Antibody Fv substitutions against a DUF465 domain-containing protein

The target was a DUF465 domain-containing protein from Thermodesulfobacteriales: MDKELIRQYAEKNPEIRELFERHQSLERELENLLRRVYLTSEEEIRKKQIQKEKLALKDRIYALIKREGG

The starting Fv, with heavy (HC) and light (LC) chains each numbered sequentially: VH: EVQLQESGPGLVKPSQSLSLTCTVTGYSSTSVYSWNWLRQLPGNKLEWMGYILSSGSTYYNPSLKRRISITRDTSKNQFFLQLNSVTTEDTATYYCARRTLVIVPYKHYWGQGTSVTVSS VL: DIQMTQTTSSLSASLGDRVTISCRASQDINKFLNWYQQKPDGTVKLLIYYASNLESGVPSRFSGSGSGTDYSLTISNLDQDDIATYFCQQDLFPPYTFGGGTKLEIK

Folding the sequences together gives this model.
Amino acid sequence: MDKELIRQYAEKNPEIRELFERHQSLERELENLLRRVYLTSEEEIRKKQIQKEKLALKDRIYALIKREGG
Amino acid sequence: EVQLQESGPGLVKPSQSLSLTCTVTGYSSTSVYSWNWLRQLPGNKLEWMGYILSSGSTYYNPSLKRRISITRDTSKNQFFLQLNSVTTEDTATYYCARRTLVIVPYKHYWGQGTSVTVSS
Amino acid sequence: DIQMTQTTSSLSASLGDRVTISCRASQDINKFLNWYQQKPDGTVKLLIYYASNLESGVPSRFSGSGSGTDYSLTISNLDQDDIATYFCQQDLFPPYTFGGGTKLEIK
């Protein structure tokens, strides 16, 4: 994921900015989960959901960038 | 649960502006939301009209871009549609909807809809 | 704009049947596809998001599948409460366009 490219587009597109900020927030949450020795069943579900959402956010961000760039 | 309700006049004359209010009640999580207006035209034709984001940023369907305005009053949990220069082709059932921008959790609640007729 | 096509505008089936409603996008929408149910009184609710995820409170007899440009909604064990019109919507980027709807009738 090219974060510098995304930040450049986020300056001119607030939707990209909100999606990117959400992605960064989920990245931090995932890092916290991955530091743990054991995860509860609920935490394993949350981990998988975060990974799924991060992928979907990345795909949507790049689709919006492609539309903007033309 | 979250509930949305549209309100406003059911009859508007051609060339005037259509103004609708959506009132949001009930529990809201701290997710990232869009506040949307949609309409159903004759023939079951659903059209997404536009949204306003938590940031205040808006995006409008290009078919309506020059006539539509969406605004929000966060203090009253309300958001608003204004559609200018209406014609009989704007006769529709109008819906408001709030949805998360993300898929975890994904929540998308619609209002009950309000009928608006544009007629002399 | 991404066009969404539901080629079947109406469908008639019996209680207990299994039906499949199709939806096609004019370009790859990468599973950003929602299914909605509109009851005869006009109320709309989300059934399926991201092509295959069941919304909270929706019966498990509803399921979604597909990828790329081709998606489907399957309703198993049809119930009287399933009388409605079903819409697909692409959710990749605005304008978020809808299919023309498929009206389901129980005979």

All structures and effects described here were computed, not measured by experiment.

Mutant 1. HC S55T + LC F93T + LC Y96W replaced a serine hydrogen-bonded to target E18, a phenylalanine against target L64 and R67, and a tyrosine hydrogen-bonded to target E15. The predicted effect on affinity was detrimental, so the starting design remained the incumbent. The mutant could not be placed reliably, and no single substitution could be blamed.

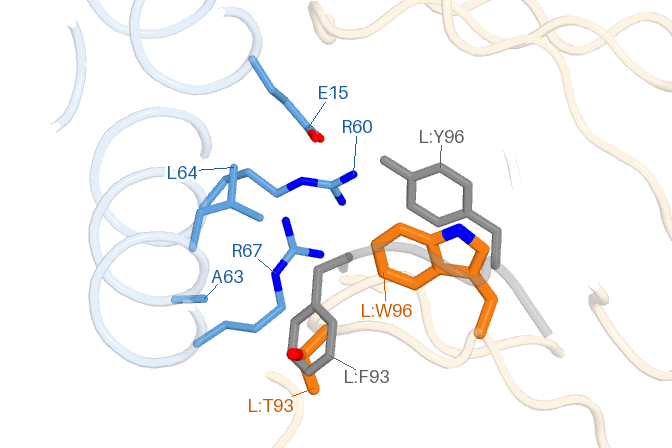
LC F93T + LC Y96W near target E15, L64 and R67, with old side chains gray, new ones orange and target residues blue. These views use one predicted model apiece and draw its polar contacts as dashes; the text follows the consensus of the predictions, so the two can differ.

Mutant 2. HC V104F changed a CDR-H3 valine that lay against target Q49 and E53, its backbone hydrogen-bonded to E53. Carrying it, the binder formed a stronger predicted interaction and became the incumbent. The ring rested on target K52 and E53, probably covering their aliphatic stems well enough to outweigh losing that bond and the contacts of HC L53 with target E15 and HC V102 with target E53.

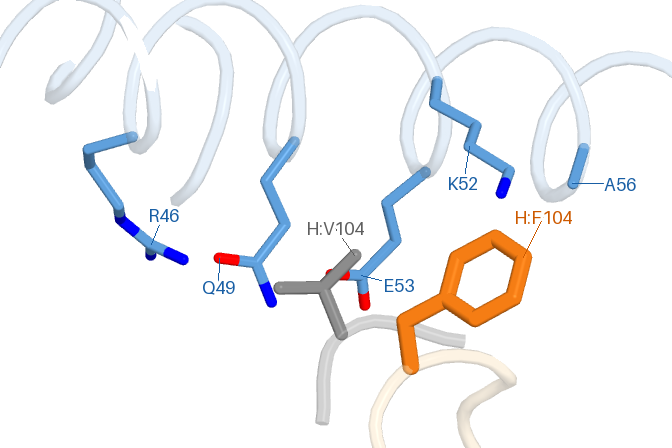
HC V104F beside target Q49, K52 and E53.

Mutant 3. HC L101I + LC N30D + LC F32V altered a leucine against target E15 and E18, an asparagine hydrogen-bonded to target D59, and a ring covering target A56, D59 and R60. The binder ended up binding far worse in the prediction, with no dependable pose. Charge repulsion from target D59 or loss of the ring could each have contributed.

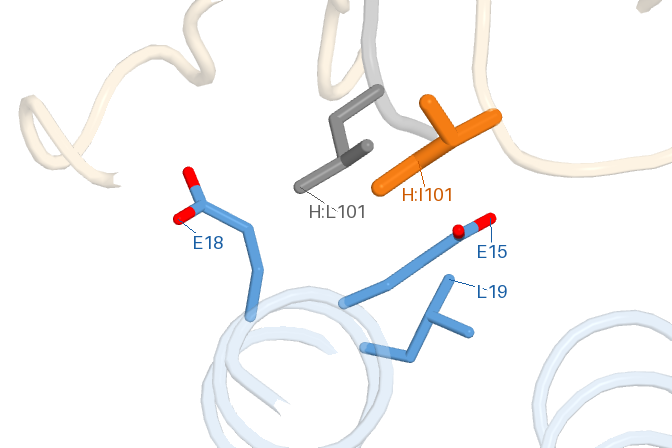
HC L101I near target E15, E18 and L19.

Mutant 4. HC V32L lengthened the CDR-H1 residue touching target E18. This sequence was predicted to bind with essentially unchanged tightness and was not kept. Leucine met the same glutamate, and HC L53 regained target E15, apparently to little advantage.

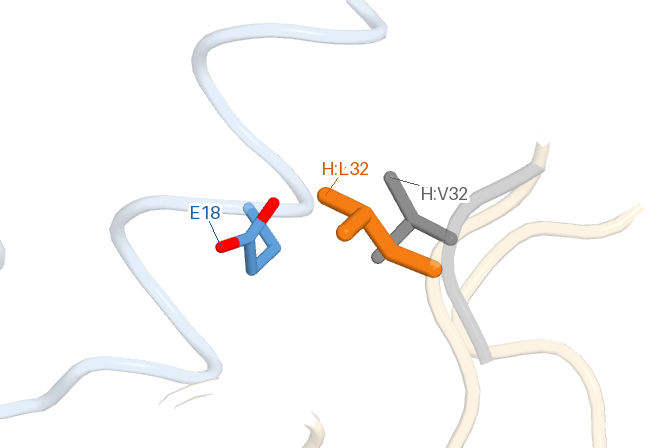
HC V32L beside target E18.

Mutant 5. HC Y51F removed the hydroxyl from a CDR-H2 tyrosine that both leaned on and hydrogen-bonded to target E15. It likely made a looser binder than the incumbent, by the prediction, and was dropped. The ring still touched the glutamate, which pointed to the missing hydrogen bond as the cost.

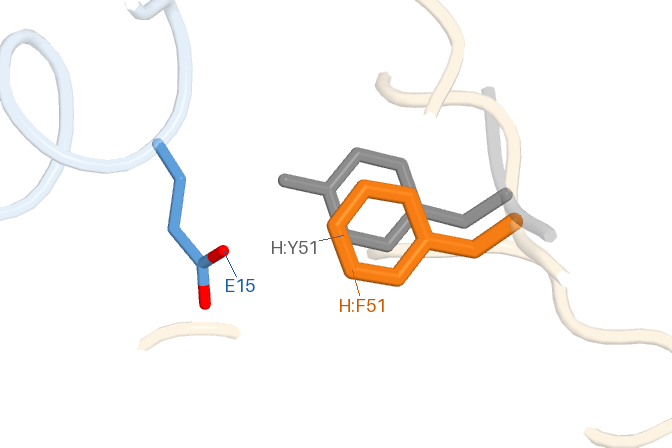
HC Y51F beside target E15.

Mutant 6. LC L92E replaced a CDR-L3 leucine that sat against target A63 and made a backbone hydrogen bond to target R60. The predicted effect on affinity was strongly detrimental, and no trustworthy pose emerged. Burying a carboxylate against an alanine methyl would be costly, and target D59, one helical turn away, may have added repulsion.

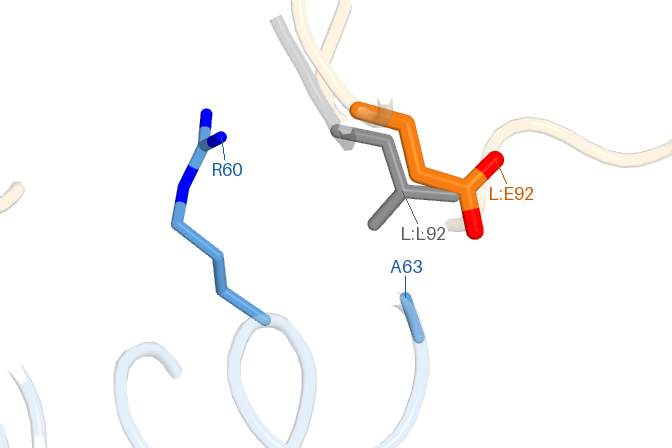
LC L92E near target R60 and A63.

Mutant 7. HC Y51L + HC F104N + LC F32L removed the aromatic side chains contacting, respectively, target E15, target K52 and E53, and target A56, D59 and R60. With these, the predicted interaction was much weaker than the incumbent's, and the placement uncertain. Losing the HC Y51 hydroxyl had already hurt alone, and the smaller side chains probably also covered less surface.

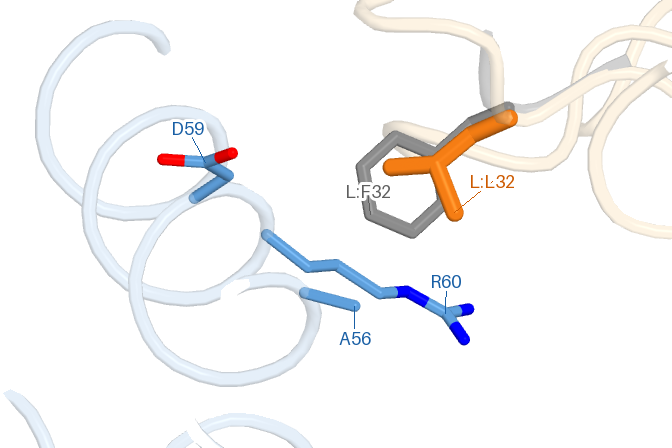
LC F32L laid onto the incumbent's pose, near target A56, D59 and R60.

Mutant 8. HC I103T put a smaller, polar residue where isoleucine had touched target A56. The binder was predicted to bind about as well as before, and the incumbent stood. Threonine made no persistent contact, suggesting that the isoleucine contributed little in this background.

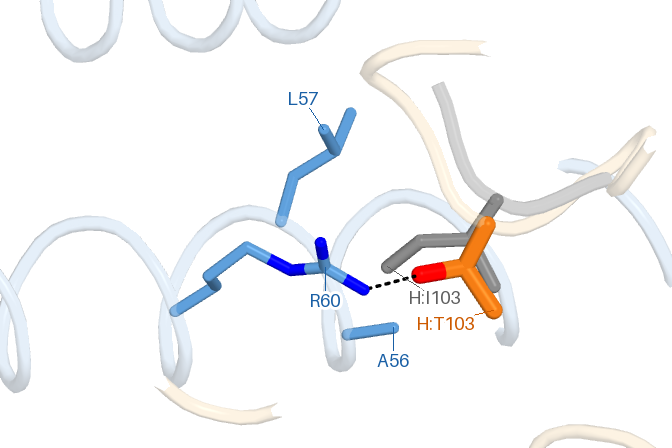
HC I103T near target A56, L57 and R60.

Mutant 9. HC V102I added a carbon to the valine resting on target R22. The sequence bound with much the same computed tightness and was not adopted. Isoleucine lay against the same arginine and HC L53 recovered target E15, but the extra bulk seemed to add little.

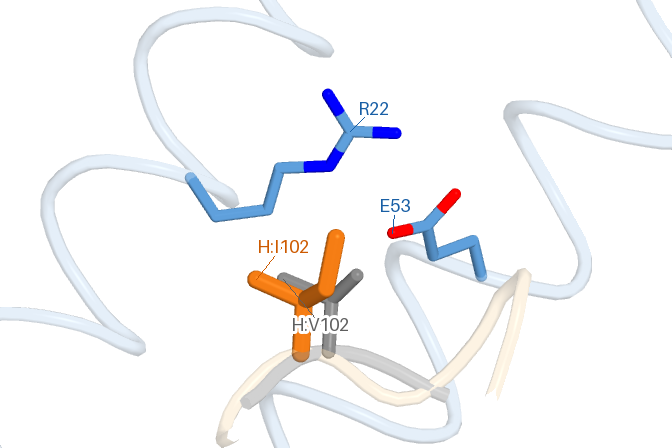
HC V102I near target R22 and E53.

Mutant 10. LC N30Y replaced the CDR-L1 asparagine hydrogen-bonded to target D59. The binder was expected to be neither tighter nor looser, so the incumbent stayed. Tyrosine packed against the aspartate, LC F32 lost that contact, and LC L92 gained packing on target R60. These exchanges may simply have cancelled.

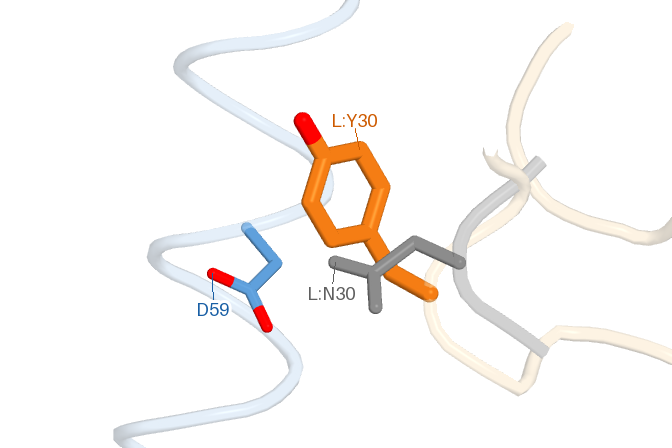
LC N30Y beside target D59.

Mutant 11. LC N30L swapped the same asparagine, partner of target D59, for a nonpolar residue of similar size. The predicted effect on affinity was beneficial, and this mutant became the incumbent. Leucine lay against the aspartate, and LC F32 again lost it. The compact side chain perhaps fitted better than tyrosine, although the contacts did not explain the difference.

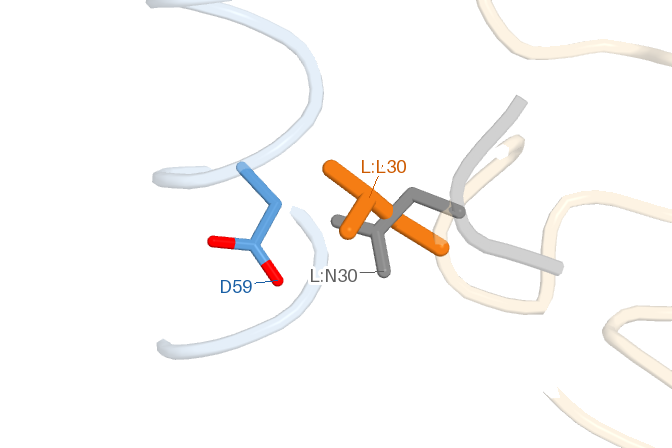
LC N30L beside target D59.

Mutant 12. HC R99W + HC F104Q + LC L30Y changed an arginine close to the like-charged target R60, the phenylalanine on target Q49, K52 and E53 (its backbone now bonded to target R22), and the leucine on target D59. Carrying them, the binder formed a far weaker predicted interaction, without a reliable pose. Any relief of repulsion was presumably overwhelmed, perhaps by tryptophan's bulk or the reversal of earlier gains.

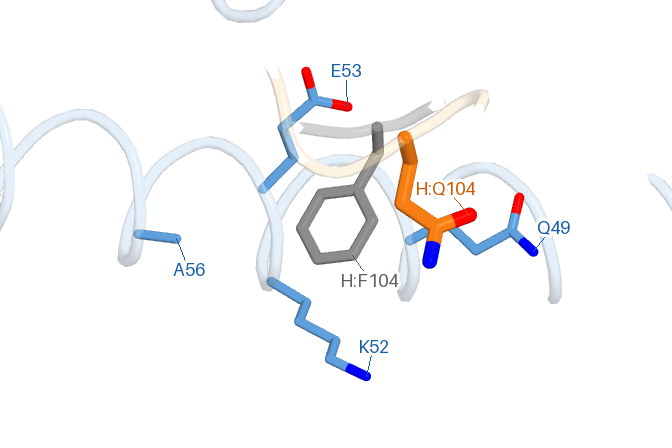
HC F104Q near target Q49, K52 and E53.

Mutant 13. HC V102L + HC F104H + LC F32S altered the valine on target R22, the ring on target Q49, K52 and E53, and the ring on target A56 and R60. The binder ended up binding much worse in the model and could not be positioned with confidence. Trading both phenylalanines for polar residues plausibly cost nonpolar packing, though neither change was isolated.

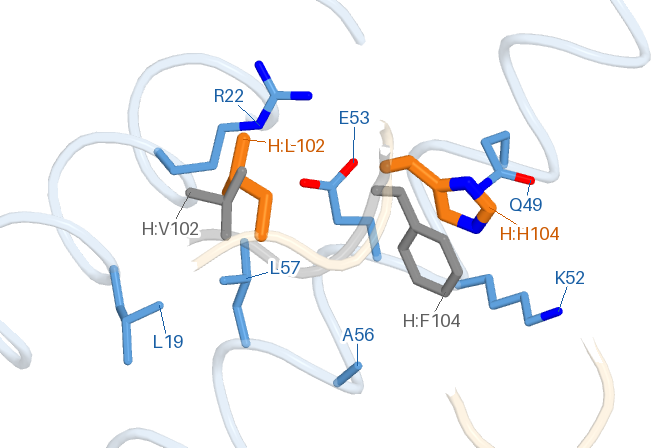
HC V102L + HC F104H laid onto the incumbent's pose, near target R22, K52 and E53.

Mutant 14. HC V102I revisited the valine against target R22, now with LC L30 present. Predicted tightness was again about unchanged, and the valine stayed. Isoleucine kept the same partner, so either β-branched residue seemed adequate.

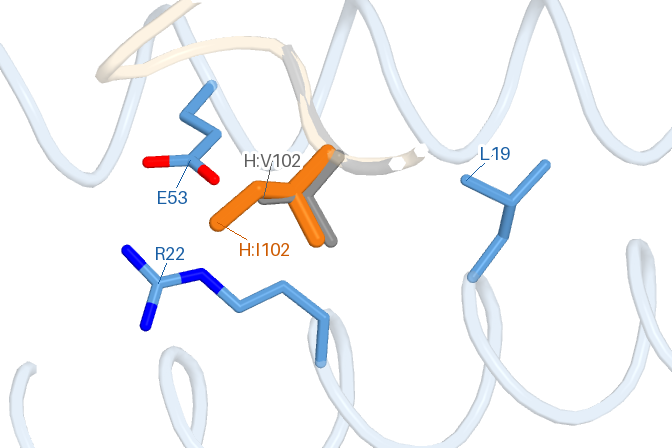
HC V102I near target L19, R22 and E53.

Mutant 15. HC P105Y + LC F93W + LC P94L replaced a proline with no lasting target contact, a phenylalanine against target R67, and a proline whose backbone hydrogen-bonded to that arginine. Together they were predicted to make a far looser binder, with no credible pose. Removing prolines from both CDR3 loops may have disturbed their shapes.

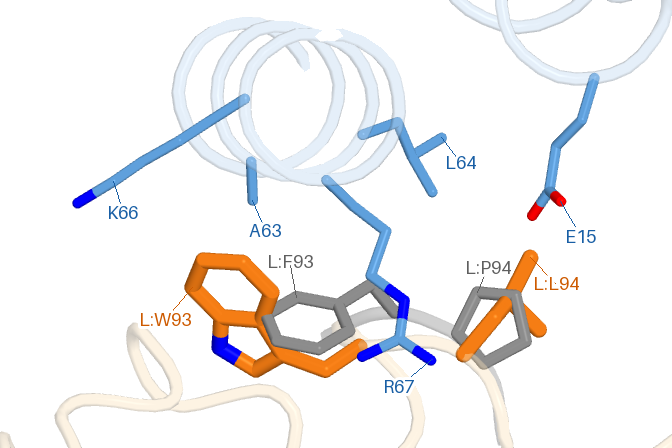
LC F93W + LC P94L laid onto the incumbent's pose, near target A63, L64 and R67.

Mutant 16. LC D91Y replaced an aspartate that had formed a salt bridge with target R60 at the start but now only grazed it. No appreciable effect on affinity was expected, and the substitution was not retained. Tyrosine bonded to the arginine through its backbone, while LC N53 lost its hydrogen bond to target K52. The negative charge appeared dispensable by this stage.

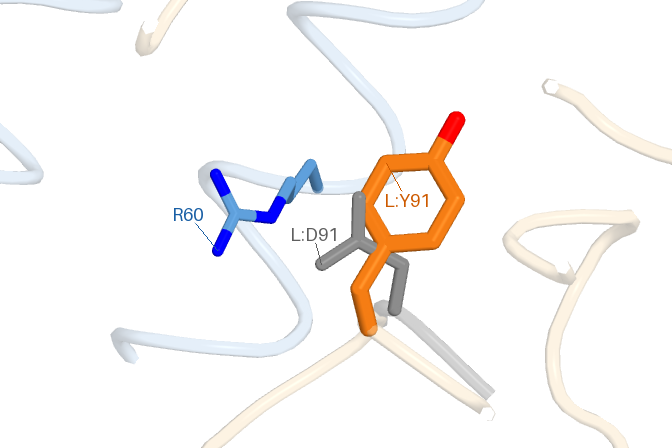
LC D91Y beside target R60.

Mutant 17. HC S57Y enlarged a CDR-H2 serine touching target P14. With it, the binder formed a stronger predicted interaction and took over as incumbent. Tyrosine kept the same partner, and since aromatic rings stack well on proline, broader contact was the probable reason.

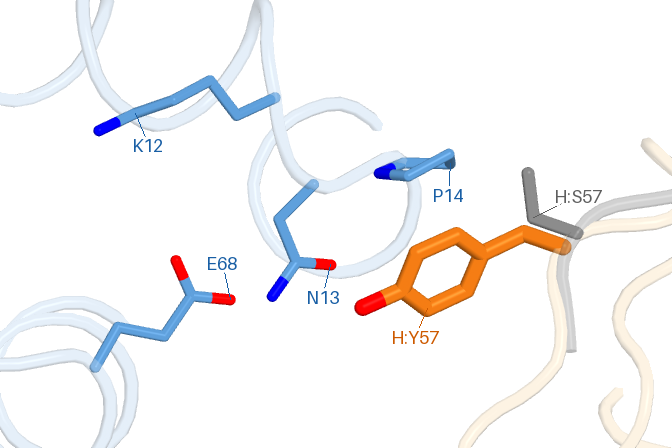
HC S57Y near target N13, P14 and E68.

Mutant 18. HC Y59G + HC V102I + LC F93S changed a tyrosine hydrogen-bonded to target R67, the valine on target R22, and the phenylalanine against target R67. The binder ended up binding better in the prediction, and all three were kept. Glycine made no stable contact, serine only brushed target A63 and R67, and isoleucine stayed on target R22. HC F104 lost its backbone bond to target R22, but HC Y57 gained packing on target N13 and hydrogen bonds to target N13 and E68. HC V102I had been neutral alone, so removing the rings may have let HC Y57 settle, though neither removal was tested separately.

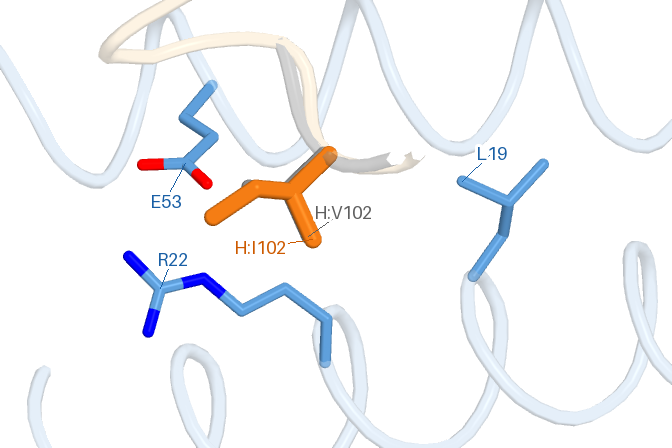
HC V102I near target L19, R22 and E53.

The last mutant was the best overall, with a confidently modelled interface and predicted binding far better than the start. It carried HC S57Y + HC Y59G + HC V102I + HC V104F + LC N30L + LC F93S: VH: EVQLQESGPGLVKPSQSLSLTCTVTGYSSTSVYSWNWLRQLPGNKLEWMGYILSSGYTGYNPSLKRRISITRDTSKNQFFLQLNSVTTEDTATYYCARRTLIIFPYKHYWGQGTSVTVSS VL: DIQMTQTTSSLSASLGDRVTISCRASQDILKFLNWYQQKPDGTVKLLIYYASNLESGVPSRFSGSGSGTDYSLTISNLDQDDIATYFCQQDLSPPYTFGGGTKLEIK

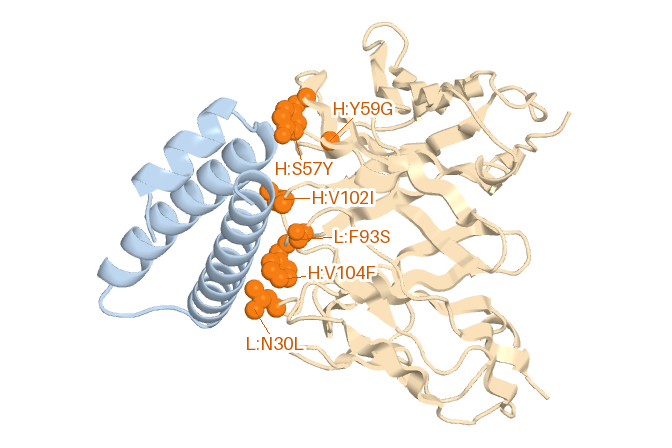
The final complex, with the target pale blue, the binder pale orange and the substituted side chains as orange spheres.

The predictions favored covering this charged, helical surface with nonpolar side chains and a few well-placed hydrogen bonds. The clearest preferences were phenylalanine at HC 104 on target K52 and E53, leucine at LC 30 on target D59, tyrosine at HC 57 on target P14, and the HC Y51 hydroxyl for target E15. Leucine at LC 92, against target A63, was strongly preferred to glutamate. LC F32, over target A56 and R60, and LC P94, bonded to target R67, looked worth keeping, although they were changed only in combinations. HC 32, HC 102, HC 103 and LC 91 tolerated the alternatives tried, and the rings at HC 59 and LC 93 could go together once HC Y57 was present. The predictions argued against an acid at LC 92, against losing the HC Y51 hydroxyl and, less directly, against smaller or polar replacements for HC F104 and LC F32.